Client: The target is calcium-binding protein CML19 from Cucurbita.

Target sequence: MMDKMALYEKVFKQVDGDGDGKLSPLELQRCMAGVGGSLTLEEAEMVVENLDTDGDGLMGWGEFVAFVEGVGEEEKVSDLKEAFRMYEMDGCGFITTKSLKRMLSRLGESRSIEECNKMIAKFDLNSDGVLNFDEFMFMMS

Starting binder: SEAAEEAADAGLPEPERLGHKFIRMTRRVLRFRIKVKILRTKLRIMIARLKGEDGAEEARRLEARLRRLQEEAAQ

Predicted structure:
């Protein structure tokens, strides 16, 4: 009988094709290739970036364990709430002009602060300059 | 396609174009979330299968979840 960490280590080594002790975005991309739906390299980079890395652009052992266990991901929370959390900054509860601009930039969409403000204003039902989750849900309805 | 949707927006006033763009980008975020779930589920299946018989039921549940996630991603 193998403990949980020994099992994780075996899988980590299977994914780590070059054996350097870290997982690259490319290795994550290859892991997806056999299961349908492709992960672009930019998306794989976003997976690594969303974890607490040491800034080398690779997923280390600790980040791998956290990812597999779903740390910071709440499987019982709706997909729309999880998307909202990606737009907000530091759990503030709102999408702000600044946080929207940051997220769009991560998606490859360079937009001015003025454009982001107009995007928010389009759906800002209570005119407070930010989007709360109810307004975000209404936008997506 | 996103390119076709963007082309269809070309004649719209700016507020409508920006609103449609925001919604399209949010759909991309939602699809990315599904892909992350697929990757996590794949890794969990690999782990469950290393448990042999003790992990067989878990692996079957995860494989069923994987198929559902793949269907969602194909939307």
């Amino acid at each position: 009988m193998m403990d949980k960490m020994a099992l994780y280590e075996k899988v980590f080594k299977q994914v780590d094709g070059d054996g350097d002790g870290k997982l690259s975005p490319l290795e994550l991309q290859r892991c997806m290739a056999g299961v349908g739906g492709s992960l672009t390299l930019e998306e794989a980079e976003m997976v690594v970036e969303n974890l607490d890395t040491d800034g080398d652009g690779l997923m280390g052992w600790g980040e791998f364990v956290a990812f597999v266990e779903g740390v910071g991901e709440e499987e019982k929370v709706s997909d729309l709430k999880e998307a909202f959390r990606m737009y907000e900054m530091d759990g503030c509860g709102f999408i702000t002009t600044k946080s929207l601009k940051r997220m769009l930039s991560r998606l490859g969409e360079s937009r001015s602060i003025e454009e982001c403000n107009k995007m928010i204003a389009k759906f800002d039902l209570n005119s407070d300059g930010v989007l709360n989750f109810d307004e975000f849900m209404f936008m997506m309805s | 396609s996103e390119a076709a949707e963007e082309a269809a927006d070309a004649g719209l006033p700016e507020p409508e174009r920006l609103g449609h763009k925001f919604i399209r980008m949010t759909r991309r975020v939602l699809r990315f979330r599904i892909k992350v779930k697929i990757l996590r589920t794949k890794l969990r299946i690999m782990i469950a299968r290393l448990k042999g018989e003790d992990g067989a039921e878990e692996a079957r549940r995860l494989e069923a979840r994987l198929r559902r996630l793949q269907e969602e991603a194909a939307q």

Consultant: All structures here are computer models of target and binder together, so every binding outcome is a prediction rather than a measurement.

Client: The first round is L50I. Binder Leu50 rests against the target's Leu7 and Lys10. What's the substitution likely to do to binding?

Consultant: Likely nothing, so the starting sequence remains the working design. Ile50 keeps Leu7 but loses Lys10, which suggests that the latter contact matters little.

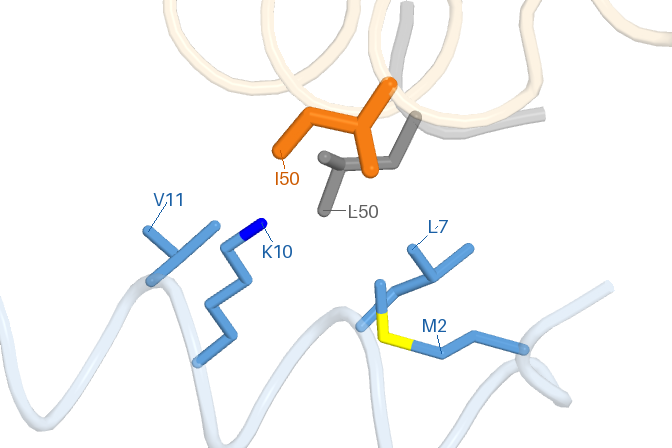
L50I beside target Leu7, Lys10 and Val11, with the old side chain gray, the new one orange and target residues blue. The close-ups each come from a single predicted structure, whose polar contacts are dashed; the description keeps to bonds found in a majority of the models.

Client: Binder Leu18 lies against target Glu115, Lys118 and Met119, and Ile47 against target Leu7, Tyr8, Val11 and Val68. Could L18M with I47L give a tighter hold?

Consultant: No, the predicted hold is looser, and neither stays. Met18 loses Glu115, Leu47 loses Val68, and binder Lys21 gives up its salt bridge to target Glu109. Both side chains remain hydrophobic, so shape may be the problem, but either could be responsible.

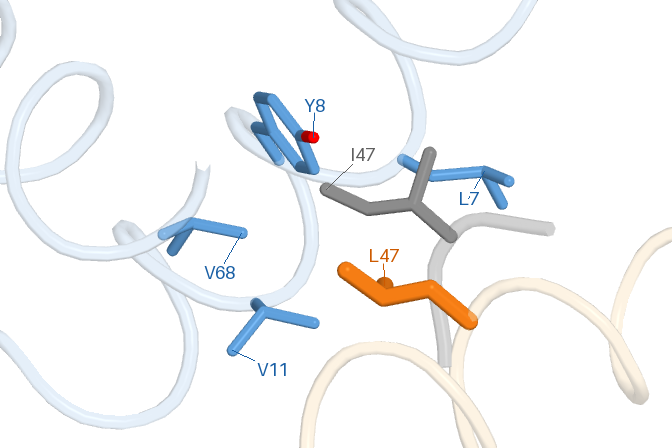
I47L with target Leu7, Tyr8, Val11 and Val68.

Client: Binder Glu14 forms a salt bridge with target Lys118 but also sits near the like charge of Glu115. Would E14M be expected to raise or lower binding?

Consultant: Lower it sharply, most likely, so Glu14 stays. The variant has no reliable modelled placement on the target. Methionine would remove both the repulsion and the salt bridge. Perhaps the bridge matters more, though there are no trustworthy contacts to confirm that.

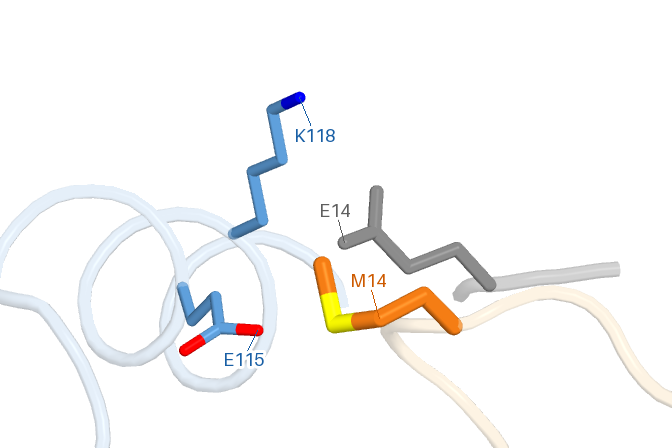
E14M with target Glu115 and Lys118.

Client: Binder Phe32 lies across target Glu43, Met46, Val47 and Met86. Does F32W make the binder bind better?

Consultant: No, predicted binding stays about the same, and Phe32 remains. Tryptophan keeps those neighbors and adds a hydrogen bond to the backbone of Glu43. There seems to be room for a larger ring, but no reward for it.

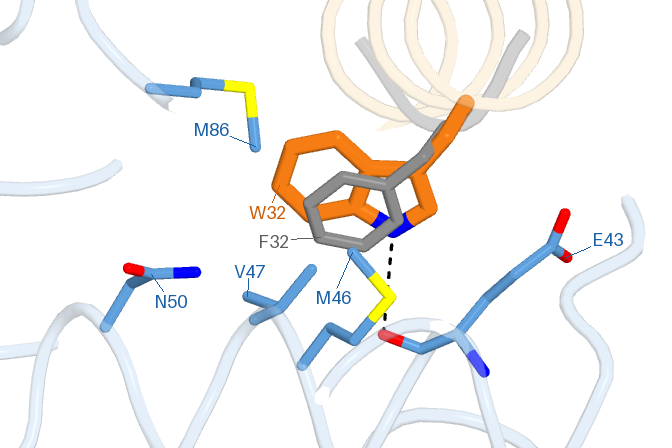
F32W with target Glu43, Met46, Val47, Asn50 and Met86.

Client: Back to binder Ile47, among target Leu7, Tyr8, Val11 and Val68. Is binding lost with I47V?

Consultant: Yes, predicted binding declines steeply, so the substitution is dropped. Val47 touches Tyr8 and Phe64 but loses Leu7, Val11 and Val68. Valine is only one carbon smaller, which suggests that this hydrophobic pocket needs a close fit.

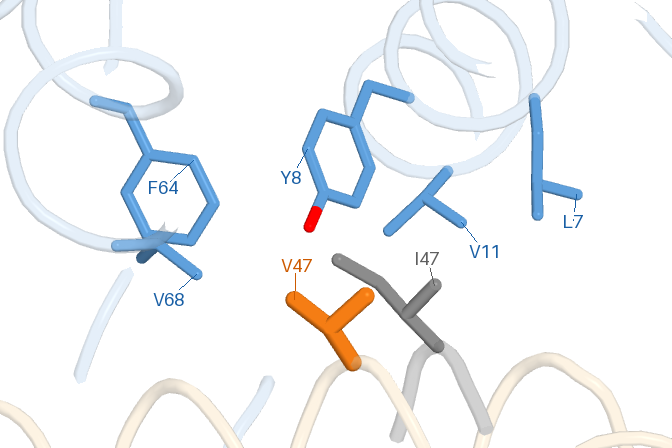
I47V with target Leu7, Tyr8, Val11, Phe64 and Val68.

Client: What's F32V likely to do to binding, given the binder ring's contacts with target Glu43, Met46, Val47 and Met86?

Consultant: Likely very little, and the working design is unchanged. Val32 reaches only Glu43. With both a larger and a smaller residue tolerated, this position probably contributes less than its contacts imply.

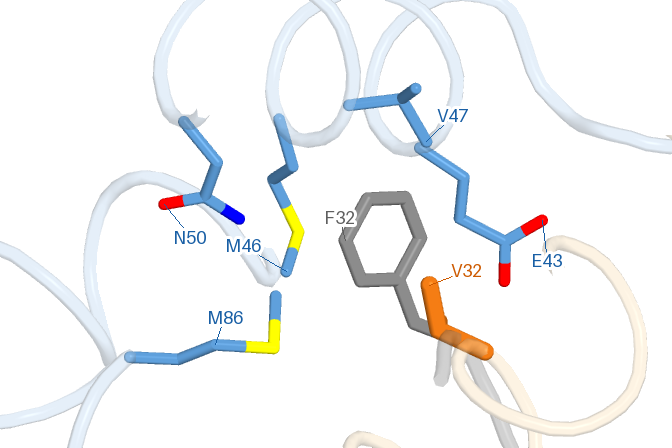
F32V with target Glu43, Met46, Val47, Asn50 and Met86.

Client: Binder Arg44 touches target Val68 and hydrogen bonds to the backbone of Val68 and Glu69. Could R44Y tighten the hold?

Consultant: Yes, a tighter hold is predicted, and R44Y joins the working design. Tyr44 gives up the hydrogen bonds and sits against Val68 and Val71. Nearby, binder Arg40 gains contact with target Val71 and a salt bridge to Glu74. This patch of valines probably prefers nonpolar contact to a charged group.

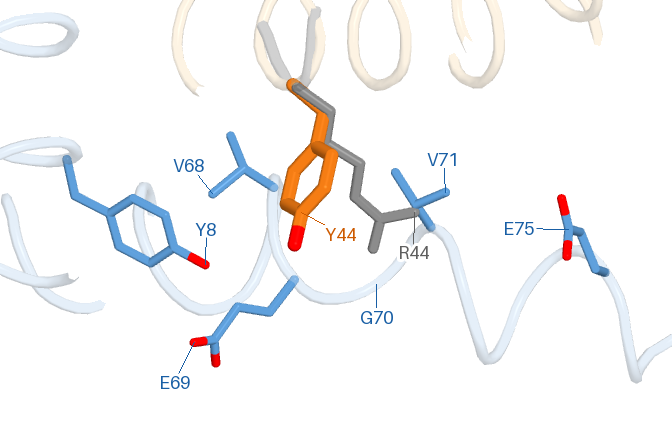
R44Y with target Tyr8, Val68, Glu69 and Val71.

Client: Binder Pro15 only grazes target Lys122, while Arg28 hydrogen bonds to the backbone of target Leu107. Would P15S with R28E be expected to raise or lower binding?

Consultant: Lower it, most likely, so both are discarded. Ser15 is just as peripheral, and Glu28 finds no lasting partner. Glutamate cannot donate a hydrogen bond to a backbone carbonyl as arginine can, which may explain the decline. Replacing the rigid proline could also contribute.

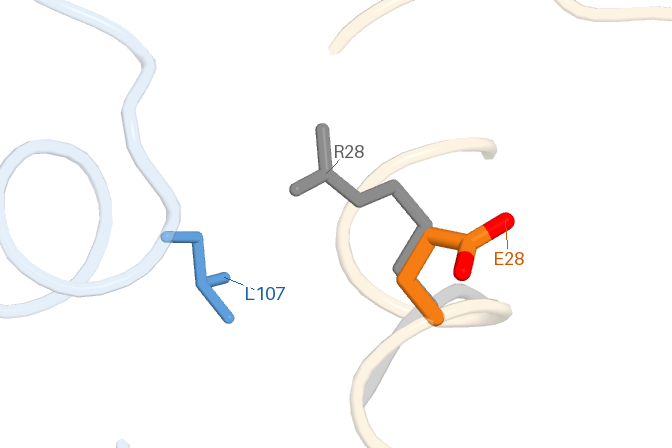
R28E with target Leu107.

Client: Binder Leu39 nestles among target Leu28, Cys31, Met32 and Phe67. Binder Gln70 touches target Val35 and hydrogen bonds to its backbone. Do L39K and Q70E improve binding?

Consultant: No, predicted binding is far worse, and neither is kept. Lys39 retains Met32 but shifts toward target Gly37 and Ser38, hydrogen bonding to the latter's backbone. Glu70 has no stable contact. Burying a charge is costly, so lysine probably abandons the hydrophobic pocket, though the pair hides each substitution's share.

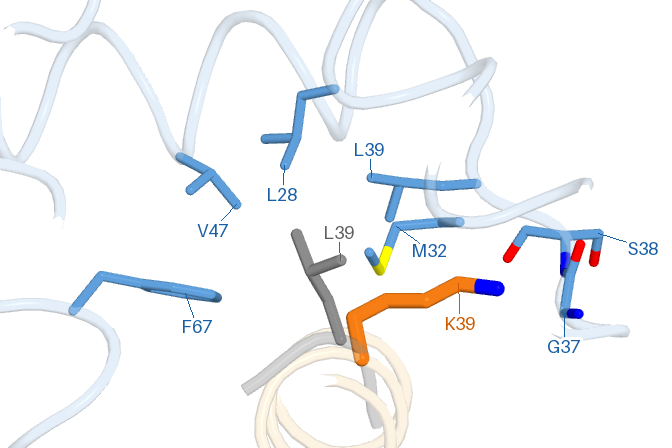
L39K with target Leu28, Met32, Gly37, Ser38 and Phe67.

Client: Binder Arg33 touches target Met86 and forms a salt bridge with Glu82. Is binding lost with R33L?

Consultant: No, the prediction is a gain, and R33L enters the working design. Leu33 cannot make the salt bridge, but it lies against Glu82, Ala83 and Met86. Covering this partly nonpolar helix face seems to be worth more than the charge pair.

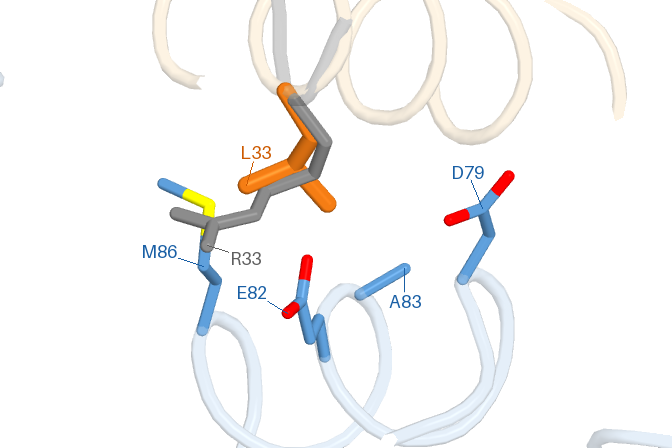
R33L with target Asp79, Glu82, Ala83 and Met86.

Client: Binder Lys37 touches target Glu74 and makes a salt bridge to Asp79. What's K37E likely to do?

Consultant: Likely diminish binding greatly, so it is set aside. No dependable complex emerges in the models. Glutamate would face a cluster of target acids, Glu74, Asp79 and Glu82, and repulsion is the plausible cause.

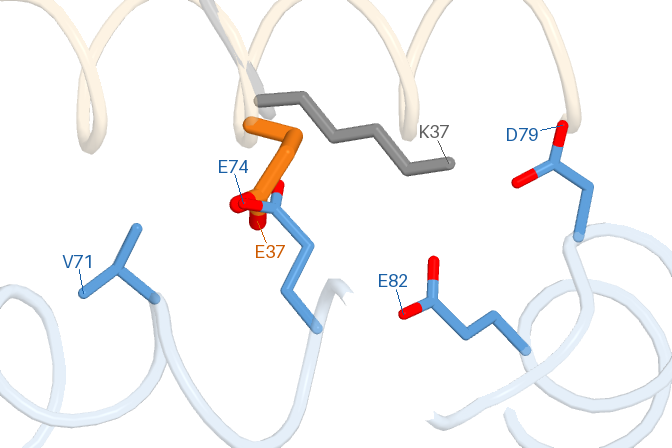
K37E, laid onto the earlier design's pose, with target Val71, Glu74, Asp79 and Glu82.

Client: Binder Lys35 touches target Met32 and Leu39, bonds to the backbone of Ser38 and forms a salt bridge with Glu43. Binder Leu62 has no regular partner on the target. Could K35N with L62V give a tighter hold?

Consultant: No, the modelled hold stays similar, and neither is adopted. Asn35 loses Glu43 but keeps the backbone hydrogen bond, touching target Met32, Gly37, Ser38 and Leu39. Val62 stays off the interface. The salt bridge looks dispensable, at least in this pairing.

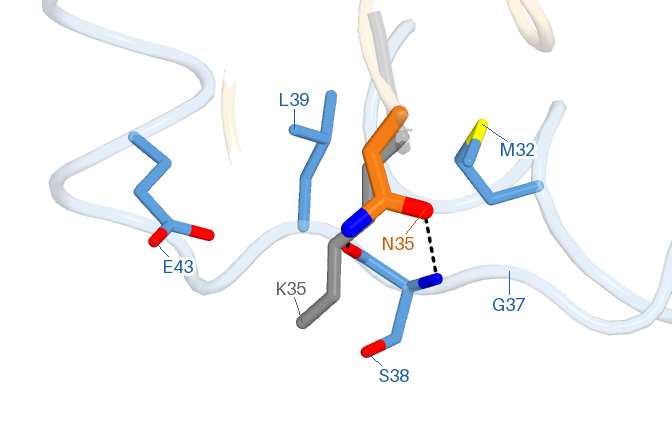
K35N with target Met32, Gly37, Ser38, Leu39 and Glu43.

Client: Binder Leu33 covers target Glu82, Ala83 and Met86, while Lys37 meets target Glu74 and Asp79. Would L33R with K37Y be expected to raise or lower binding?

Consultant: Lower it a great deal, most likely, and both are rejected. The binder's position becomes too uncertain to read contacts. Restoring Arg33 presumably forfeits the earlier gain, but designs with Arg33 still settled onto the target. That points to Tyr37, which offers the acidic cluster no positive charge.

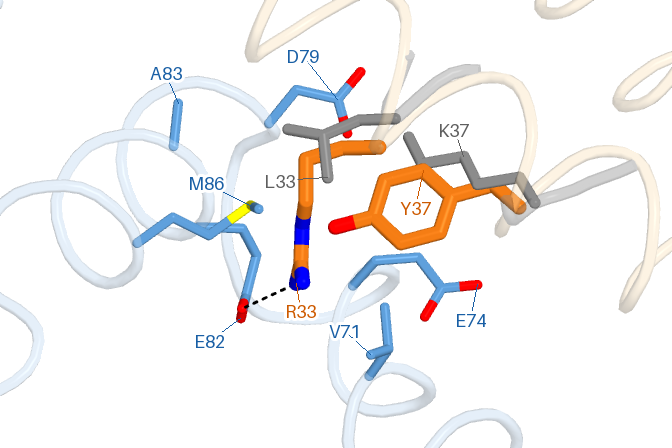
L33R and K37Y with target Glu74, Asp79, Glu82, Ala83 and Met86.

Client: Binder Leu30 sits against target Asp79 and Ala83. Does L30W make it bind better?

Consultant: No, it is predicted to bind much worse, so Leu30 stays. Trp30 touches Asp79 and Leu80 but loses Ala83. The double ring may be too bulky to settle against the helix where leucine fits.

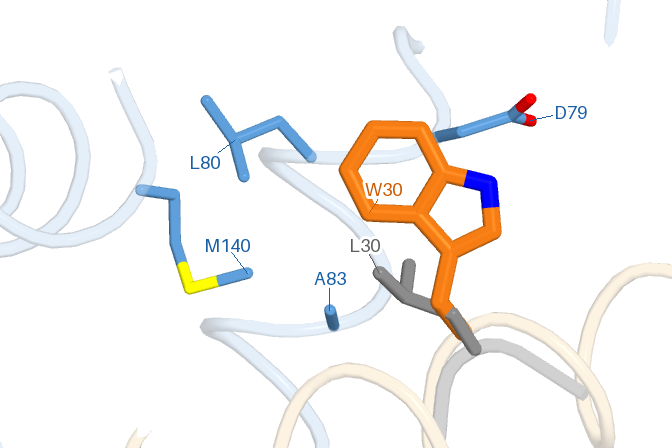
L30W with target Asp79, Leu80, Ala83 and Met140.

Client: In the working design, binder Ile47 contacts target Tyr8, Val11 and Val68. Is binding lost with I47F?

Consultant: Yes, predicted binding declines, and Ile47 is retained. Phe47 keeps those contacts and adds Leu7, but binder Leu39 loses target Leu28 and Phe67, and binder Ile38 loses target Met32. The ring may nudge the helix out of place. Since valine also fared badly, the pocket seems selective for size and shape.

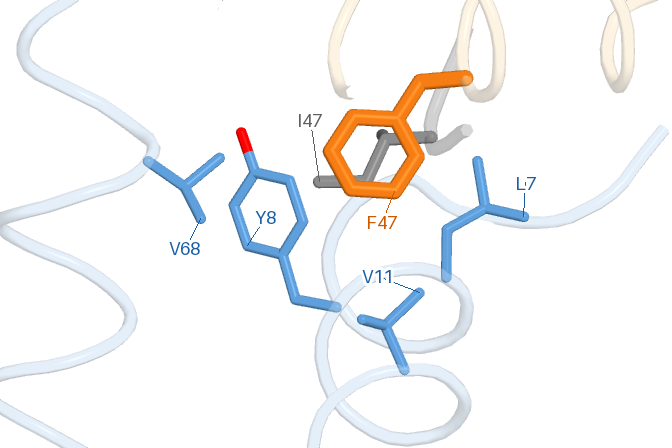
I47F with target Leu7, Tyr8, Val11 and Val68.

Client: Binder Tyr44 now touches target Tyr8, Val68 and Val71. What's Y44V likely to do to binding?

Consultant: Likely nothing much, and Tyr44 stays. Val44 loses Tyr8 but keeps both valines, so nonpolar contact there probably matters more than an aromatic ring. Binder Ile38 and Leu39 lose the same contacts as with I47F, so those losses alone cannot explain that round's decline.

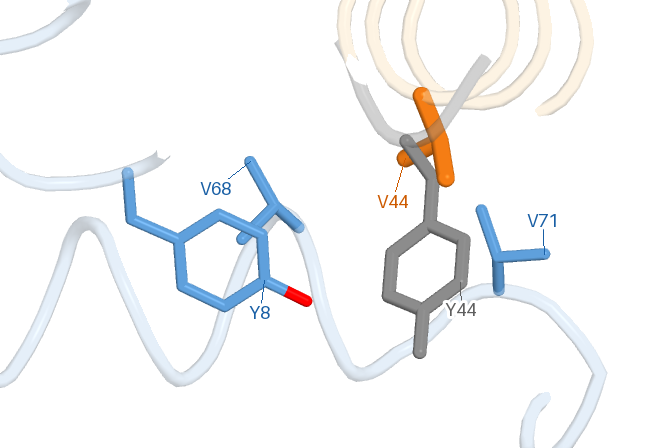
Y44V with target Tyr8, Val68 and Val71.

Client: Binder Lys37 engages target Glu74 and Asp79, and binder Met46 touches target Val11 and Gln14. Could K37R with M46R tighten the hold?

Consultant: No, the predicted hold stays similar, so the working design stands. Arg37 forms salt bridges with Asp79 and Glu82 and hydrogen bonds to the backbone of Glu74 and Val77. Arg46 keeps only Val11. Both substitutions could be neutral, or a gain at one could offset a cost at the other.

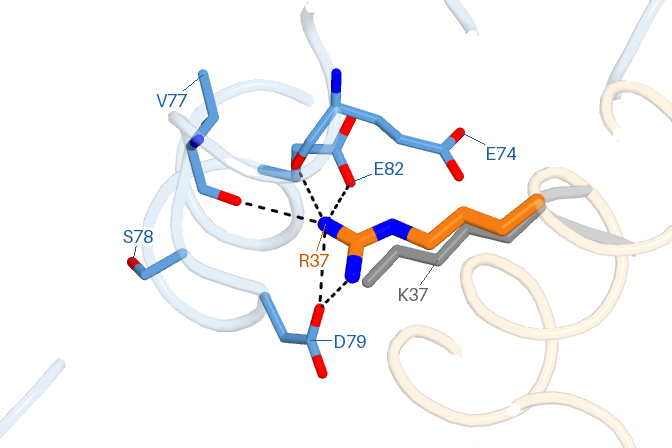
K37R with target Glu74, Val77, Asp79 and Glu82.

Client: Binder Lys35 contacts target Met32, Ser38, Leu39 and Glu43, and Val36 touches target Phe67. Would K35Y with V36W be expected to raise or lower binding?

Consultant: Lower it considerably, most likely, and neither is carried forward. Tyr35 makes no consistent contact, while Trp36 reaches target Val47 and Asn50 as well as Phe67. The bulky rings may crowd the interface. Losing the bond to Ser38, which asparagine preserved, might also matter, but the effects cannot be separated.

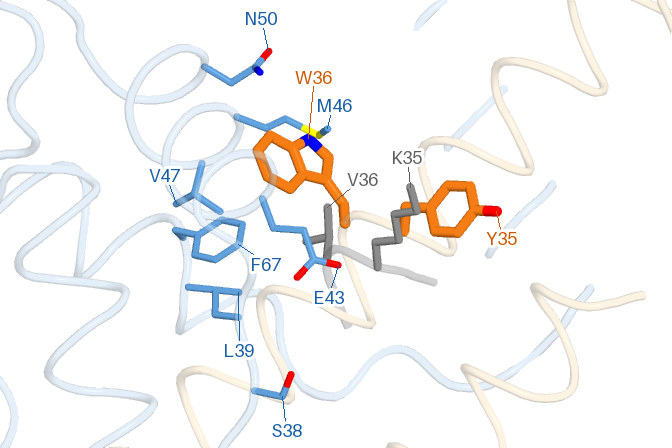
K35Y and V36W with target Ser38, Glu43, Val47, Asn50 and Phe67.

Client: Binder Lys42 touches target Cys31 and Val35 and bonds to the backbone of Cys31, while Lys37 still meets target Glu74 and Asp79. Does K37R with K42Y improve binding?

Consultant: Yes, predicted binding goes up, and both join the working design. Arg37 again bridges to Asp79 and Glu82 and bonds to the backbone of Glu74 and Val77. Tyr42 gives up Cys31 and rests on Val35, which binder Leu66 now touches too. Arginine's branched tip plausibly suits the acidic cluster, and tyrosine the nonpolar valine. Neither was tried alone, so the credit belongs to the pair.

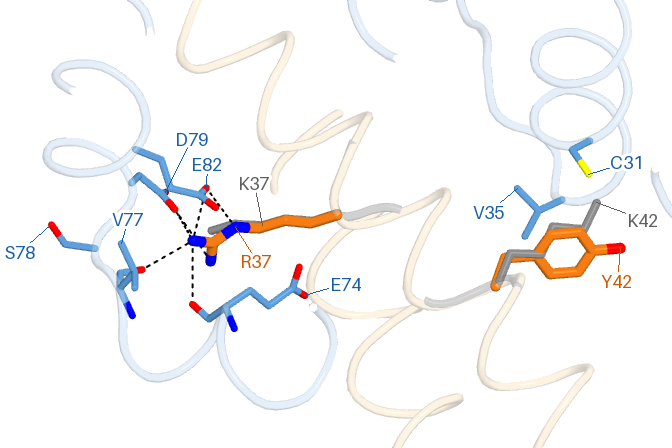
K37R and K42Y with target Cys31, Val35, Glu74, Val77, Asp79 and Glu82.

Client: Which design comes out best overall?

Consultant: That one, carrying R33L, K37R, K42Y and R44Y. Its modelled interface is confident, and it is predicted to bind far better than the start.

Final binder: SEAAEEAADAGLPEPERLGHKFIRMTRRVLRFLIKVRILRTYLYIMIARLKGEDGAEEARRLEARLRRLQEEAAQ

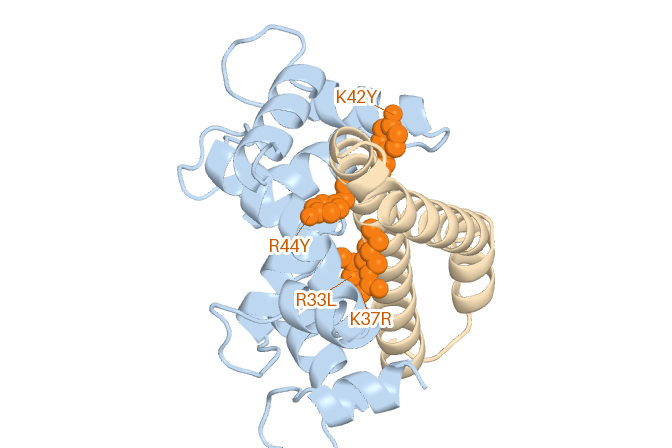
The whole final complex, with the target pale blue, the binder pale orange and side chains that differ from the start as orange spheres.

Client: So what does this target want from a binder?

Consultant: The predictions favor a long helix, here the binder's second, with well-fitted hydrophobic side chains. Binder Phe22, Ile23 and Thr26 sit against the target region around Tyr87, Phe123 and Met140, although they were never varied. Further along, the models favor leucine at binder positions 30, 33 and 39, and isoleucine at 47. Position 44 suits tyrosine or valine against target Val68 and Val71, while 32 and 50 tolerated the hydrophobic replacements tried.

They also favor a positive charge at binder position 37, facing target Glu74, Asp79 and Glu82, with Arg37 plus Tyr42 the best combination seen. Binder Glu14 is worth keeping beside target Lys118, as is Arg28, more tentatively, beside Leu107. The things to avoid are an acidic or aromatic residue at 37, tryptophan at 30, a smaller or larger residue at 47 and, on evidence from paired substitutions, a charge at 39 or bulky rings at 35 and 36 together.